Q: What surface does the binder cover on this target, the cobalamin (vitamin B12) biosynthesis protein CbiX from Negativicutes?

A: It covers the end of a helix rich in arginine and lysine, the loop that follows, and neighbouring stretches bearing a phenylalanine and acidic residues. Every structure and binding effect here is computed; none of these binders has been made or measured.

Q: Here is the target, possibly one domain of the protein: MMNIGIVVLGHGSRASVGEANQVVFQVTDMVKARAGHDLVETAIMNRKSGLQDLPGAVRKLIARGARRVIIVPMFFANGMHIQSDIPEEINALKQEFPDVAITMTPHIGADPRIADILMERVQEVL

And the starting design, a 63-residue minibinder: MTEEEIRARARYLLRAAPLVYRDAEEARRDIRRREPNMSPDERRVQYEMADELERLARRRRRR

Backbone model:
């Protein structure tokens, strides 16, 4: 396997009941199982959460040997963070680590598999 | 990988490692946990990076 690191990037929430943050970690574990390796990290955009942010996740993957880092946004829609804050952070990381390929995928958006999940939930209460 | 390639790779990882690990011991614990998923070369690079992290800490204590 090429040394490919994956960052699952979630919005998160400030120290609420923790569900929003925990879901990102839970999905990250599912991604890790599918990838079959340990170069998979969670990044939480809400800095008031006190949890790992995007630069921290990327640096950890690089220290662990990643030669390529793929950032996967776990959102349905692009917001202000996608349009300005995240691109700025990615550009800064690219300058810090010029020999590491850092890219971001499209966000989830309106994927048909989301509709499949919703219909499963409807069926569960029929 | 040659020994020189291993050391060069480890030095590149040091661009991130001091921001990720408090000290070499933390790095080595992390490496040990991940060893089953590493090739021999990857393992050598990682332990060399931890050794370099320790050397860096020693130099800083001397001013």
């Amino acid at each position: 396997m090429m040394n490919i690191g994956i960052v699952v990037l979630g919005h998160g929430s400030r120290a609420s009941v923790g569900e929003a943050n925990q879901v990102v970690f839970q999905v990250t574990d599912m991604v890790k199982a599918r990838a079959g390796h340990d170069l998979v990290e969670t990044a939480i955009m809400n800095r008031k959460s006190g949890l790992q942010d995007l630069p921290g996740a990327v640096r950890k993957l690089i220290a662990r040997g990643a030669r390529r880092v793929i950032i996967v946004p776990m959102f349905f829609a692009n917001g202000m963070h996608i349009q300005s804050d995240i691109p700025e952070e990615i550009n800064a990381l690219k300058q810090e680590f010029p020999d590491v390929a850092i890219t971001m995928t499209p966000h989830i958006g309106a994927d048909p598999r989301i509709a499949d999940i919703l219909m499963e939930r409807v069926q569960e209460v029929l | 990988m040659t020994e020189e390639e291993i050391r060069a790779r480890a030095r590149y990882l040091l661009r991130a490692a001091p921001l990720v690990y408090r000290d070499a011991e933390e790095a080595r614990r992390d490496i040990r946990r991940r060893e089953p998923n590493m090739s021999p070369d990857e393992r050598r690079v990682q332990y060399e990076m931890a050794d370099e992290l320790e050397r860096l800490a020693r130099r800083r204590r001397r001013r």

How do they meet?

A: The binder's first helix lies against target R59 to R67 and E96 to V100. Its second helix meets target D38 and R64, and its third reaches A63 and R64. Each trial modifies the best design so far, the incumbent, and is compared with it.

Q: What happens with V20->Y, in the binder's first helix?

A: Predicted binding is much weaker. V20 rests against target R59, K60 and A63, whereas the tyrosine variant has no reliably modelled complex. A compact valine can fit against the hydrocarbon stems of arginine and lysine; an aromatic ring probably needs too much room.

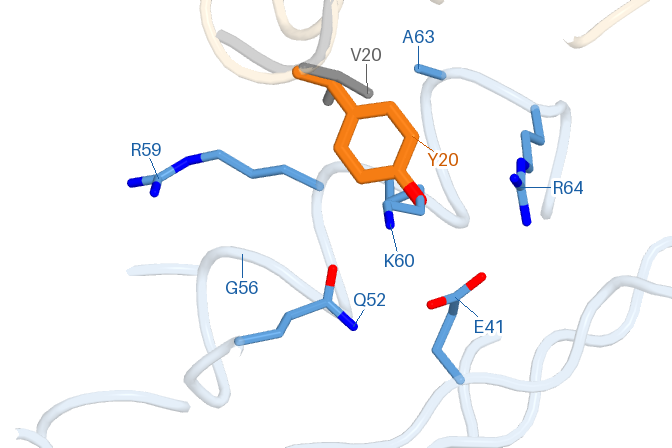
V20->Y overlaid on the earlier pose near target R59, K60 and A63, with the old side chain gray, the new one orange and target residues blue. Dashes in these pictures mark polar contacts in a single prediction; the discussion ignores those that don't recur across predictions.

Q: And R9->M in the first helix, together with R34->N in the second?

A: The pair greatly weakens predicted binding and leaves the binder's placement uncertain. R9 hydrogen-bonds to the backbone of target G65 and leans on R67, while R34 lies against target D38 and R64. Methionine cannot donate that bond and asparagine has less reach, but their effects cannot be separated.

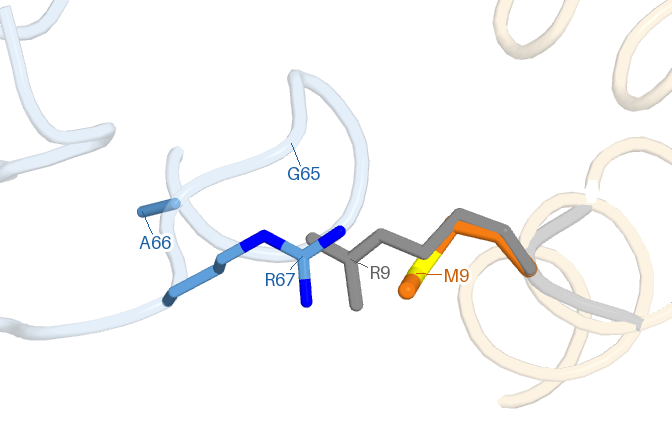
R9->M overlaid on the earlier pose, beside target G65, A66 and R67.

Q: What about R34->Y alone?

A: Again predicted binding is far weaker, with no dependable pose. Although R34 sits near the like charge of target R64, it also touches acidic D38. A rigid, neutral ring may be a poor replacement for a flexible, positive side chain there.

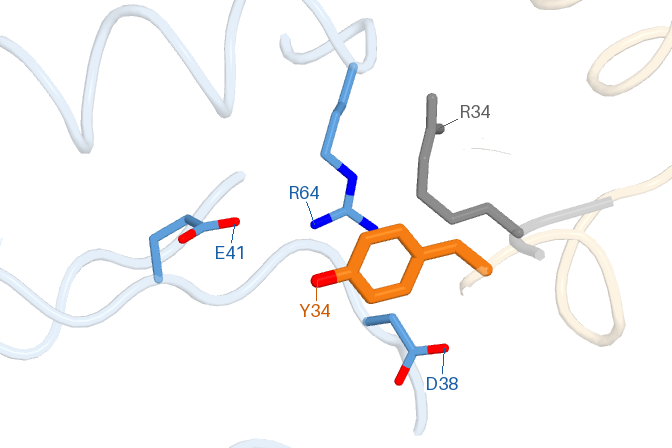
R34->Y with target D38, E41 and R64.

Q: How do Y12->I and P18->V, both in the first helix, fare?

A: Predicted binding is stronger, and this becomes the incumbent. Y12 hydrogen-bonds to the backbone of target D99 and contacts D99 and V100; I12 keeps only the packing against D99. Neither residue at 18 touches the target consistently, so contacts do not explain the gain. Removing proline could steady the helix, but neither substitution can be credited alone.

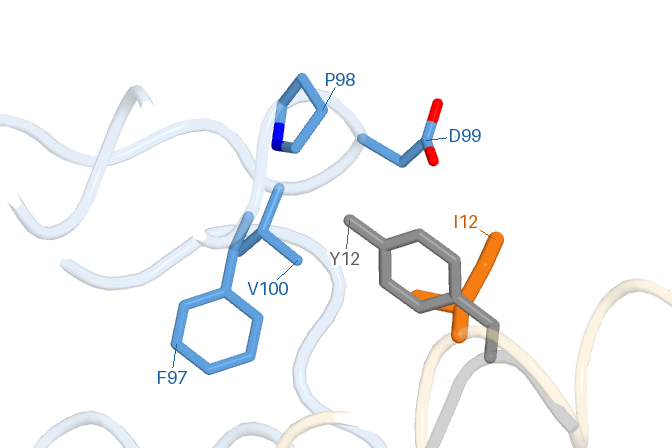
Y12->I near target F97, D99 and V100.

Q: With those carried forward, what does R34->W do?

A: It makes predicted binding much weaker. In the incumbent, R34 lies along target R64; with tryptophan, the complex cannot be placed with confidence. As with tyrosine, the ring may fit badly, or arginine's polar tip may be missed.

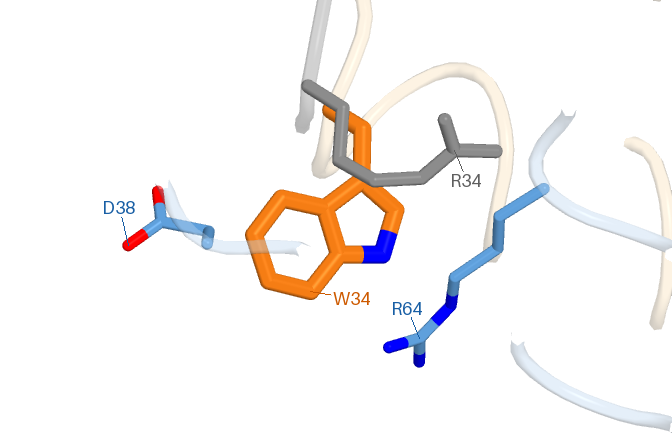
R34->W beside target D38 and R64.

Q: Suppose R9->S is combined with M49->W, in the third helix?

A: Predicted binding is far weaker, and no trustworthy pose emerges. Serine is probably too short to reproduce R9's bond to target G65 and its contact with R67. M49 only grazes target A63, and tryptophan might crowd that spot. Either change could be responsible.

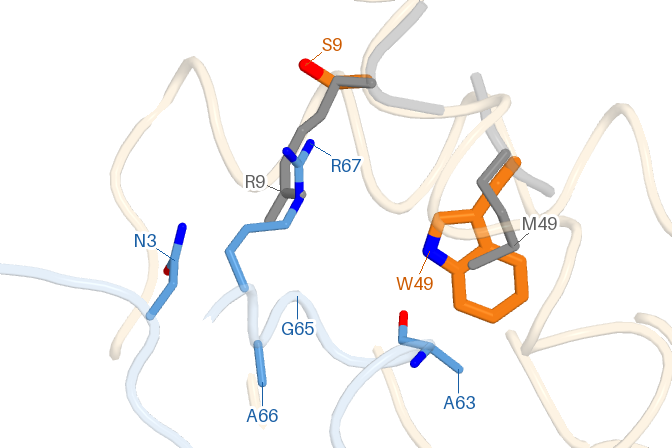
R9->S and M49->W with target N3, A63, G65 and R67.

Q: And R34->L with E42->D, in the third helix?

A: Much weaker binding is predicted. Where R34 presses against target R64, leucine only brushes it. E42 hydrogen-bonds to target N3, while aspartate, one carbon shorter, makes no lasting contact. Both side chains lose reach, and this trial cannot apportion the loss.

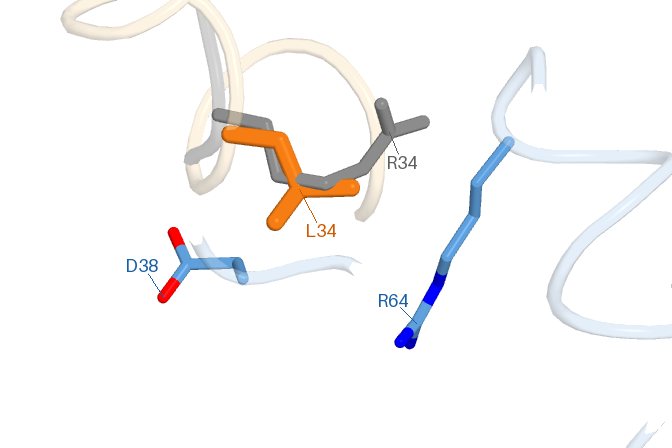
R34->L beside target D38 and R64.

Q: What comes of A16->L, in the first helix?

A: Predicted binding becomes far weaker. A16 nestles among target R59, I62, A63 and F97, and the leucine variant has no convincing pose. That mostly nonpolar setting suits a methyl group, and the likely trouble is that a larger side chain holds the helices apart.

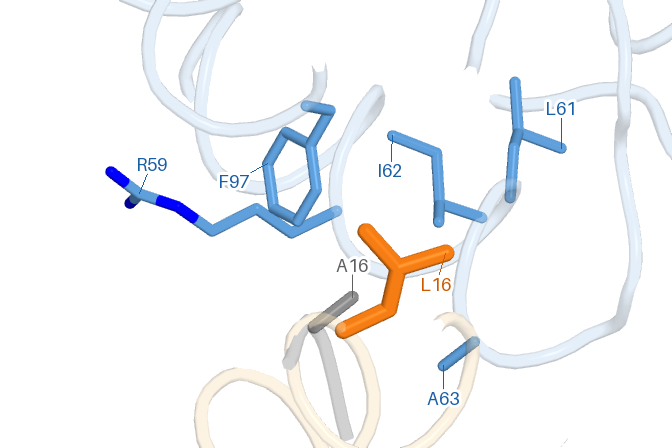
A16->L overlaid on the earlier pose, among target R59, I62, A63 and F97.

Q: Does R33->M, in the second helix, change anything?

A: Predicted binding is about the same, so the incumbent stays. R33 is near the positive charge of target R64, while methionine makes no regular contact. Removing that possible repulsion brings no evident benefit, perhaps because water already screens it.

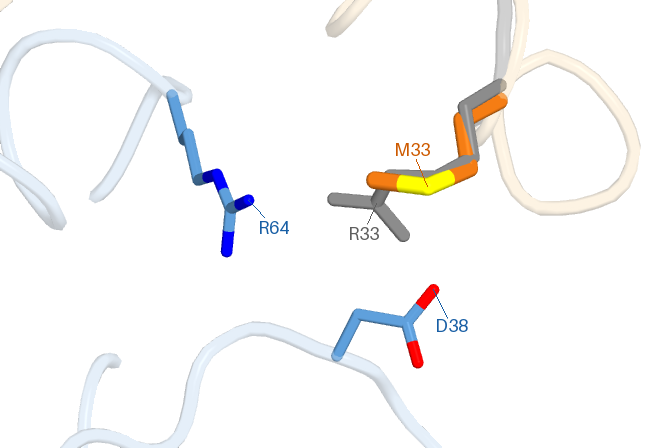
R33->M with target D38 and R64.

Q: What if R34->L is made by itself?

A: Predicted binding is much weaker, even with E42 intact. Here leucine contacts both target D38 and R64 and removes the like-charge pairing with R64, so the contacts do not account for the loss. Together with the aromatic variants, this suggests that packing cannot replace something arginine supplies, possibly its charge near D38.

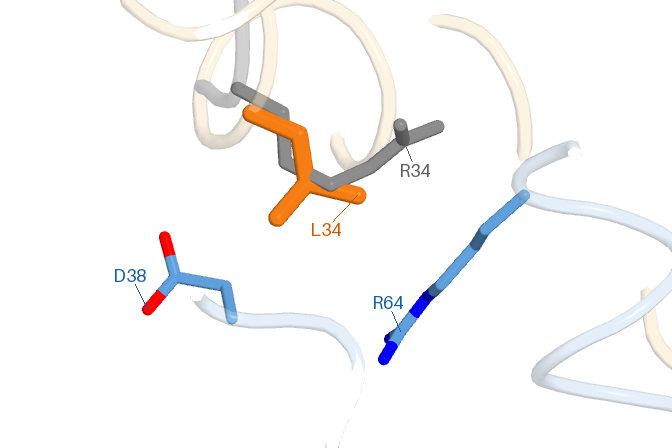
R34->L alongside target D38 and R64.

Q: How does I12->L compare?

A: It weakens predicted binding. I12 sits against target D99, which leucine hardly reaches, and binder R15 also loses its contact with target F97. The two residues are isomers, so shape is the likely cause: isoleucine branches nearer the backbone and may fit this edge better.

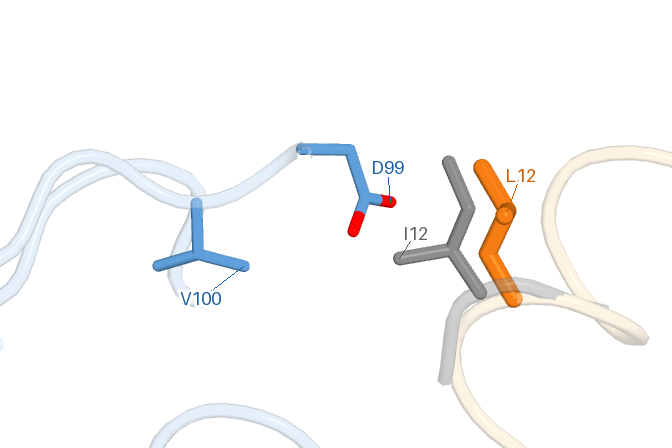
I12->L beside target D99 and V100.

Q: What about V20->Q with Y21->F, in the adjoining loop?

A: Together they make predicted binding far weaker, with no secure placement. V20's nonpolar fit against target R59, K60 and A63 is exchanged for a longer, polar side chain. Y21, which lightly touches target A63 and R64, loses its hydroxyl. The tyrosine result at 20 makes glutamine a suspect, without clearing phenylalanine.

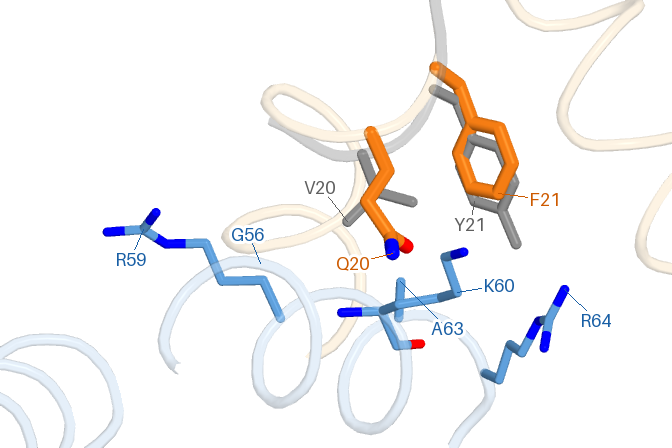
V20->Q and Y21->F overlaid on the earlier pose, near target R59, K60, A63 and R64.

Q: And A17->L, in the first helix?

A: The prediction is much weaker binding, and the pose becomes unreliable. A17 makes only glancing contact with target A63, but a light contact need not mean spare room. Leucine may collide with the target or disturb the binder's own packing.

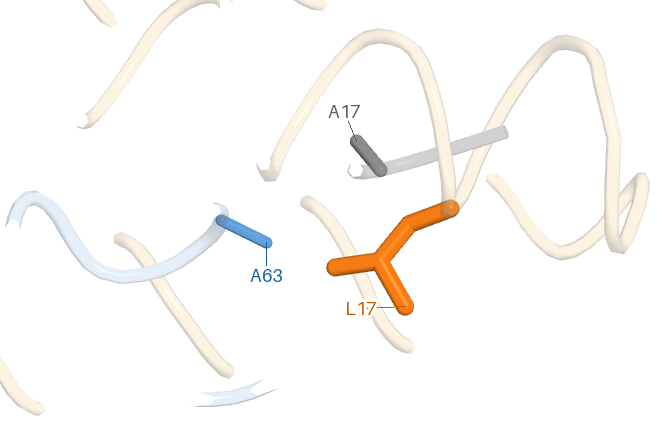
A17->L overlaid on the earlier pose, next to target A63.

Q: What is the effect of L19->R, on the same helix?

A: Predicted binding strengthens, giving a new incumbent. Like leucine, arginine lies against target R59, though it now brings two positive charges close, and binder R15 loses its hydrogen bond to the backbone of target E96. These contacts do not explain the gain. Arginine's long stem may preserve the packing while its tip suits water better.

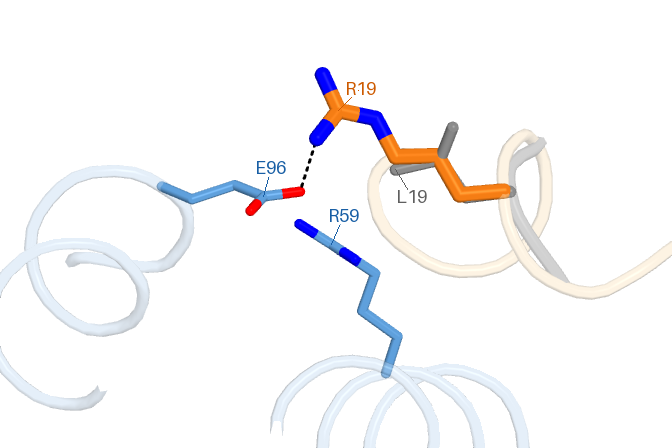
L19->R with target R59 and E96.

Q: With R19 in place, how does R33->M fare?

A: Predicted binding is again essentially unchanged, and R33 is kept. Methionine removes the charge near target R64 and forms no stable contact of its own, suggesting that this position contributes little.

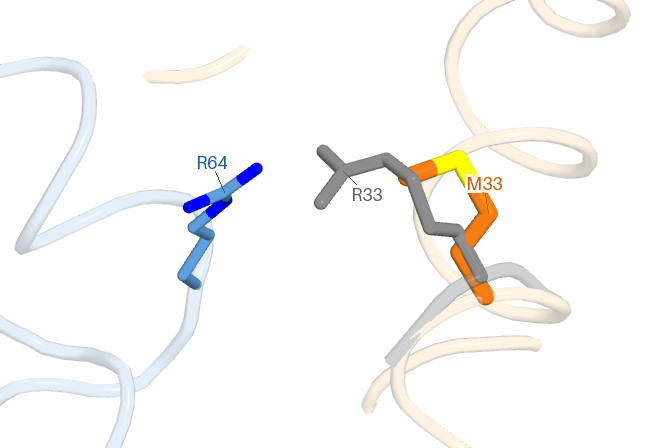
R33->M near target R64.

Q: What does L13->N do, in the first helix?

A: Stronger binding is predicted, and the variant becomes the incumbent. L13 contacts target A63 and G65; asparagine keeps A63 and hydrogen-bonds to R67. Its neighbours adjust too. Binder I12 now touches R67, and binder R9 trades its G65 bond and its like-charge packing against R67 for a backbone hydrogen bond to R67. The gain plausibly comes from giving that target arginine more suitable partners.

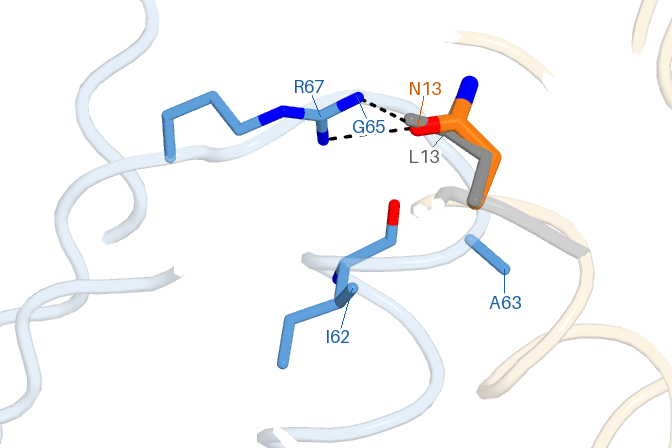
L13->N among target I62, A63, G65 and R67.

Q: And E42->Q, in the third helix?

A: There is no appreciable change in predicted binding, so E42 stays. In this incumbent glutamate scarcely touches target N3, whereas glutamine hydrogen-bonds to it. An exposed bond may gain little over the bonds to water that it replaces.

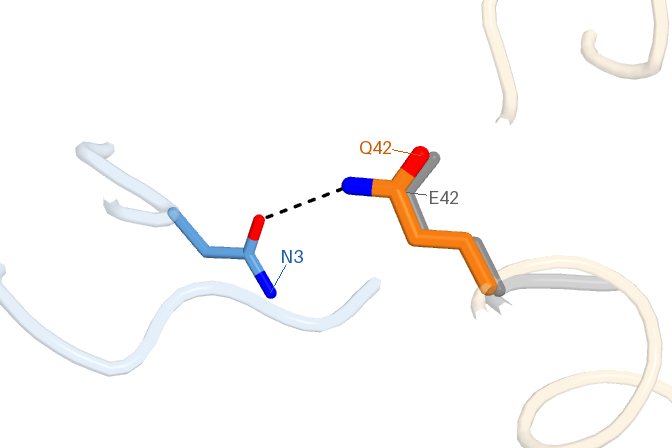
E42->Q beside target N3.

Q: What happens with R9->K?

A: Predicted binding holds level, and the incumbent keeps R9. Both residues make the same backbone hydrogen bond to target R67. With N13 present, arginine's particular tip seems dispensable, although lysine retains the charge and so does not test its importance.

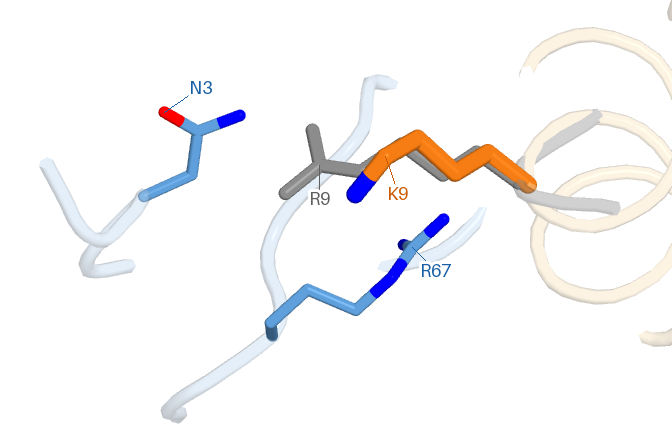
R9->K with target N3 and R67.

Q: Which design is best overall?

A: The one carrying Y12->I, L13->N, P18->V and L19->R, all in the first helix. Its predicted binding is much stronger than the starting design's, and its interface is modelled with confidence.

Its sequence is: MTEEEIRARARINLRAAVRVYRDAEEARRDIRRREPNMSPDERRVQYEMADELERLARRRRRR

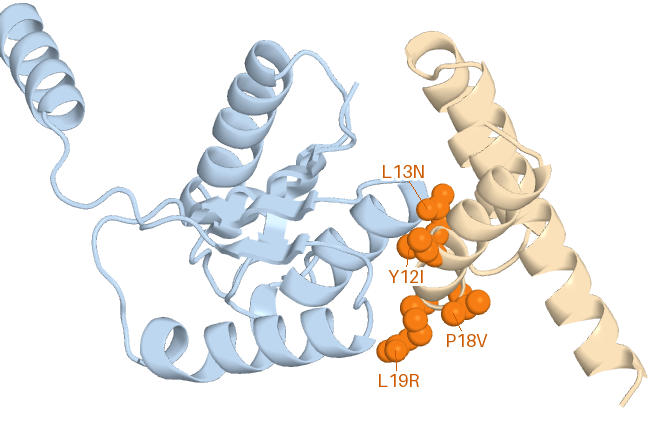
The final complex, with the target pale blue, the binder pale orange and the side chains that differ from the start as orange spheres.

Q: What does this target want from a binder?

A: The predictions favor a first helix that fits closely against the target's helix end. Binder A16 sits among target R59, I62, A63 and F97, with A17 beside it and V20 against R59 and K60. These positions appear to need compact, nonpolar side chains, since every variant enlarging one has much weaker predicted binding.

Around that centre, they favor asparagine at binder 13 to hydrogen-bond with target R67, isoleucine over leucine at 12 against R67 and D99, and arginine over leucine at 19 beside R59. Valine at 18 comes only as I12's companion. Binder R15 contacts target F97 and, in the final model, again bonds to the backbone of E96.

On the other side, they favor keeping binder R34 against target D38 and R64, and avoiding leucine or aromatic rings there. Binder D30 forms a salt bridge with R64, N37 hydrogen-bonds to D38, and Q46 to the backbone of A63, though no trial tests these. Binder positions 9, 33 and 42 tolerate lysine, methionine and glutamine respectively, without benefit. Avoid judging a substitution by charge or contacts alone: here, neither removing a like-charge pair nor adding a hydrogen bond guarantees stronger predicted binding.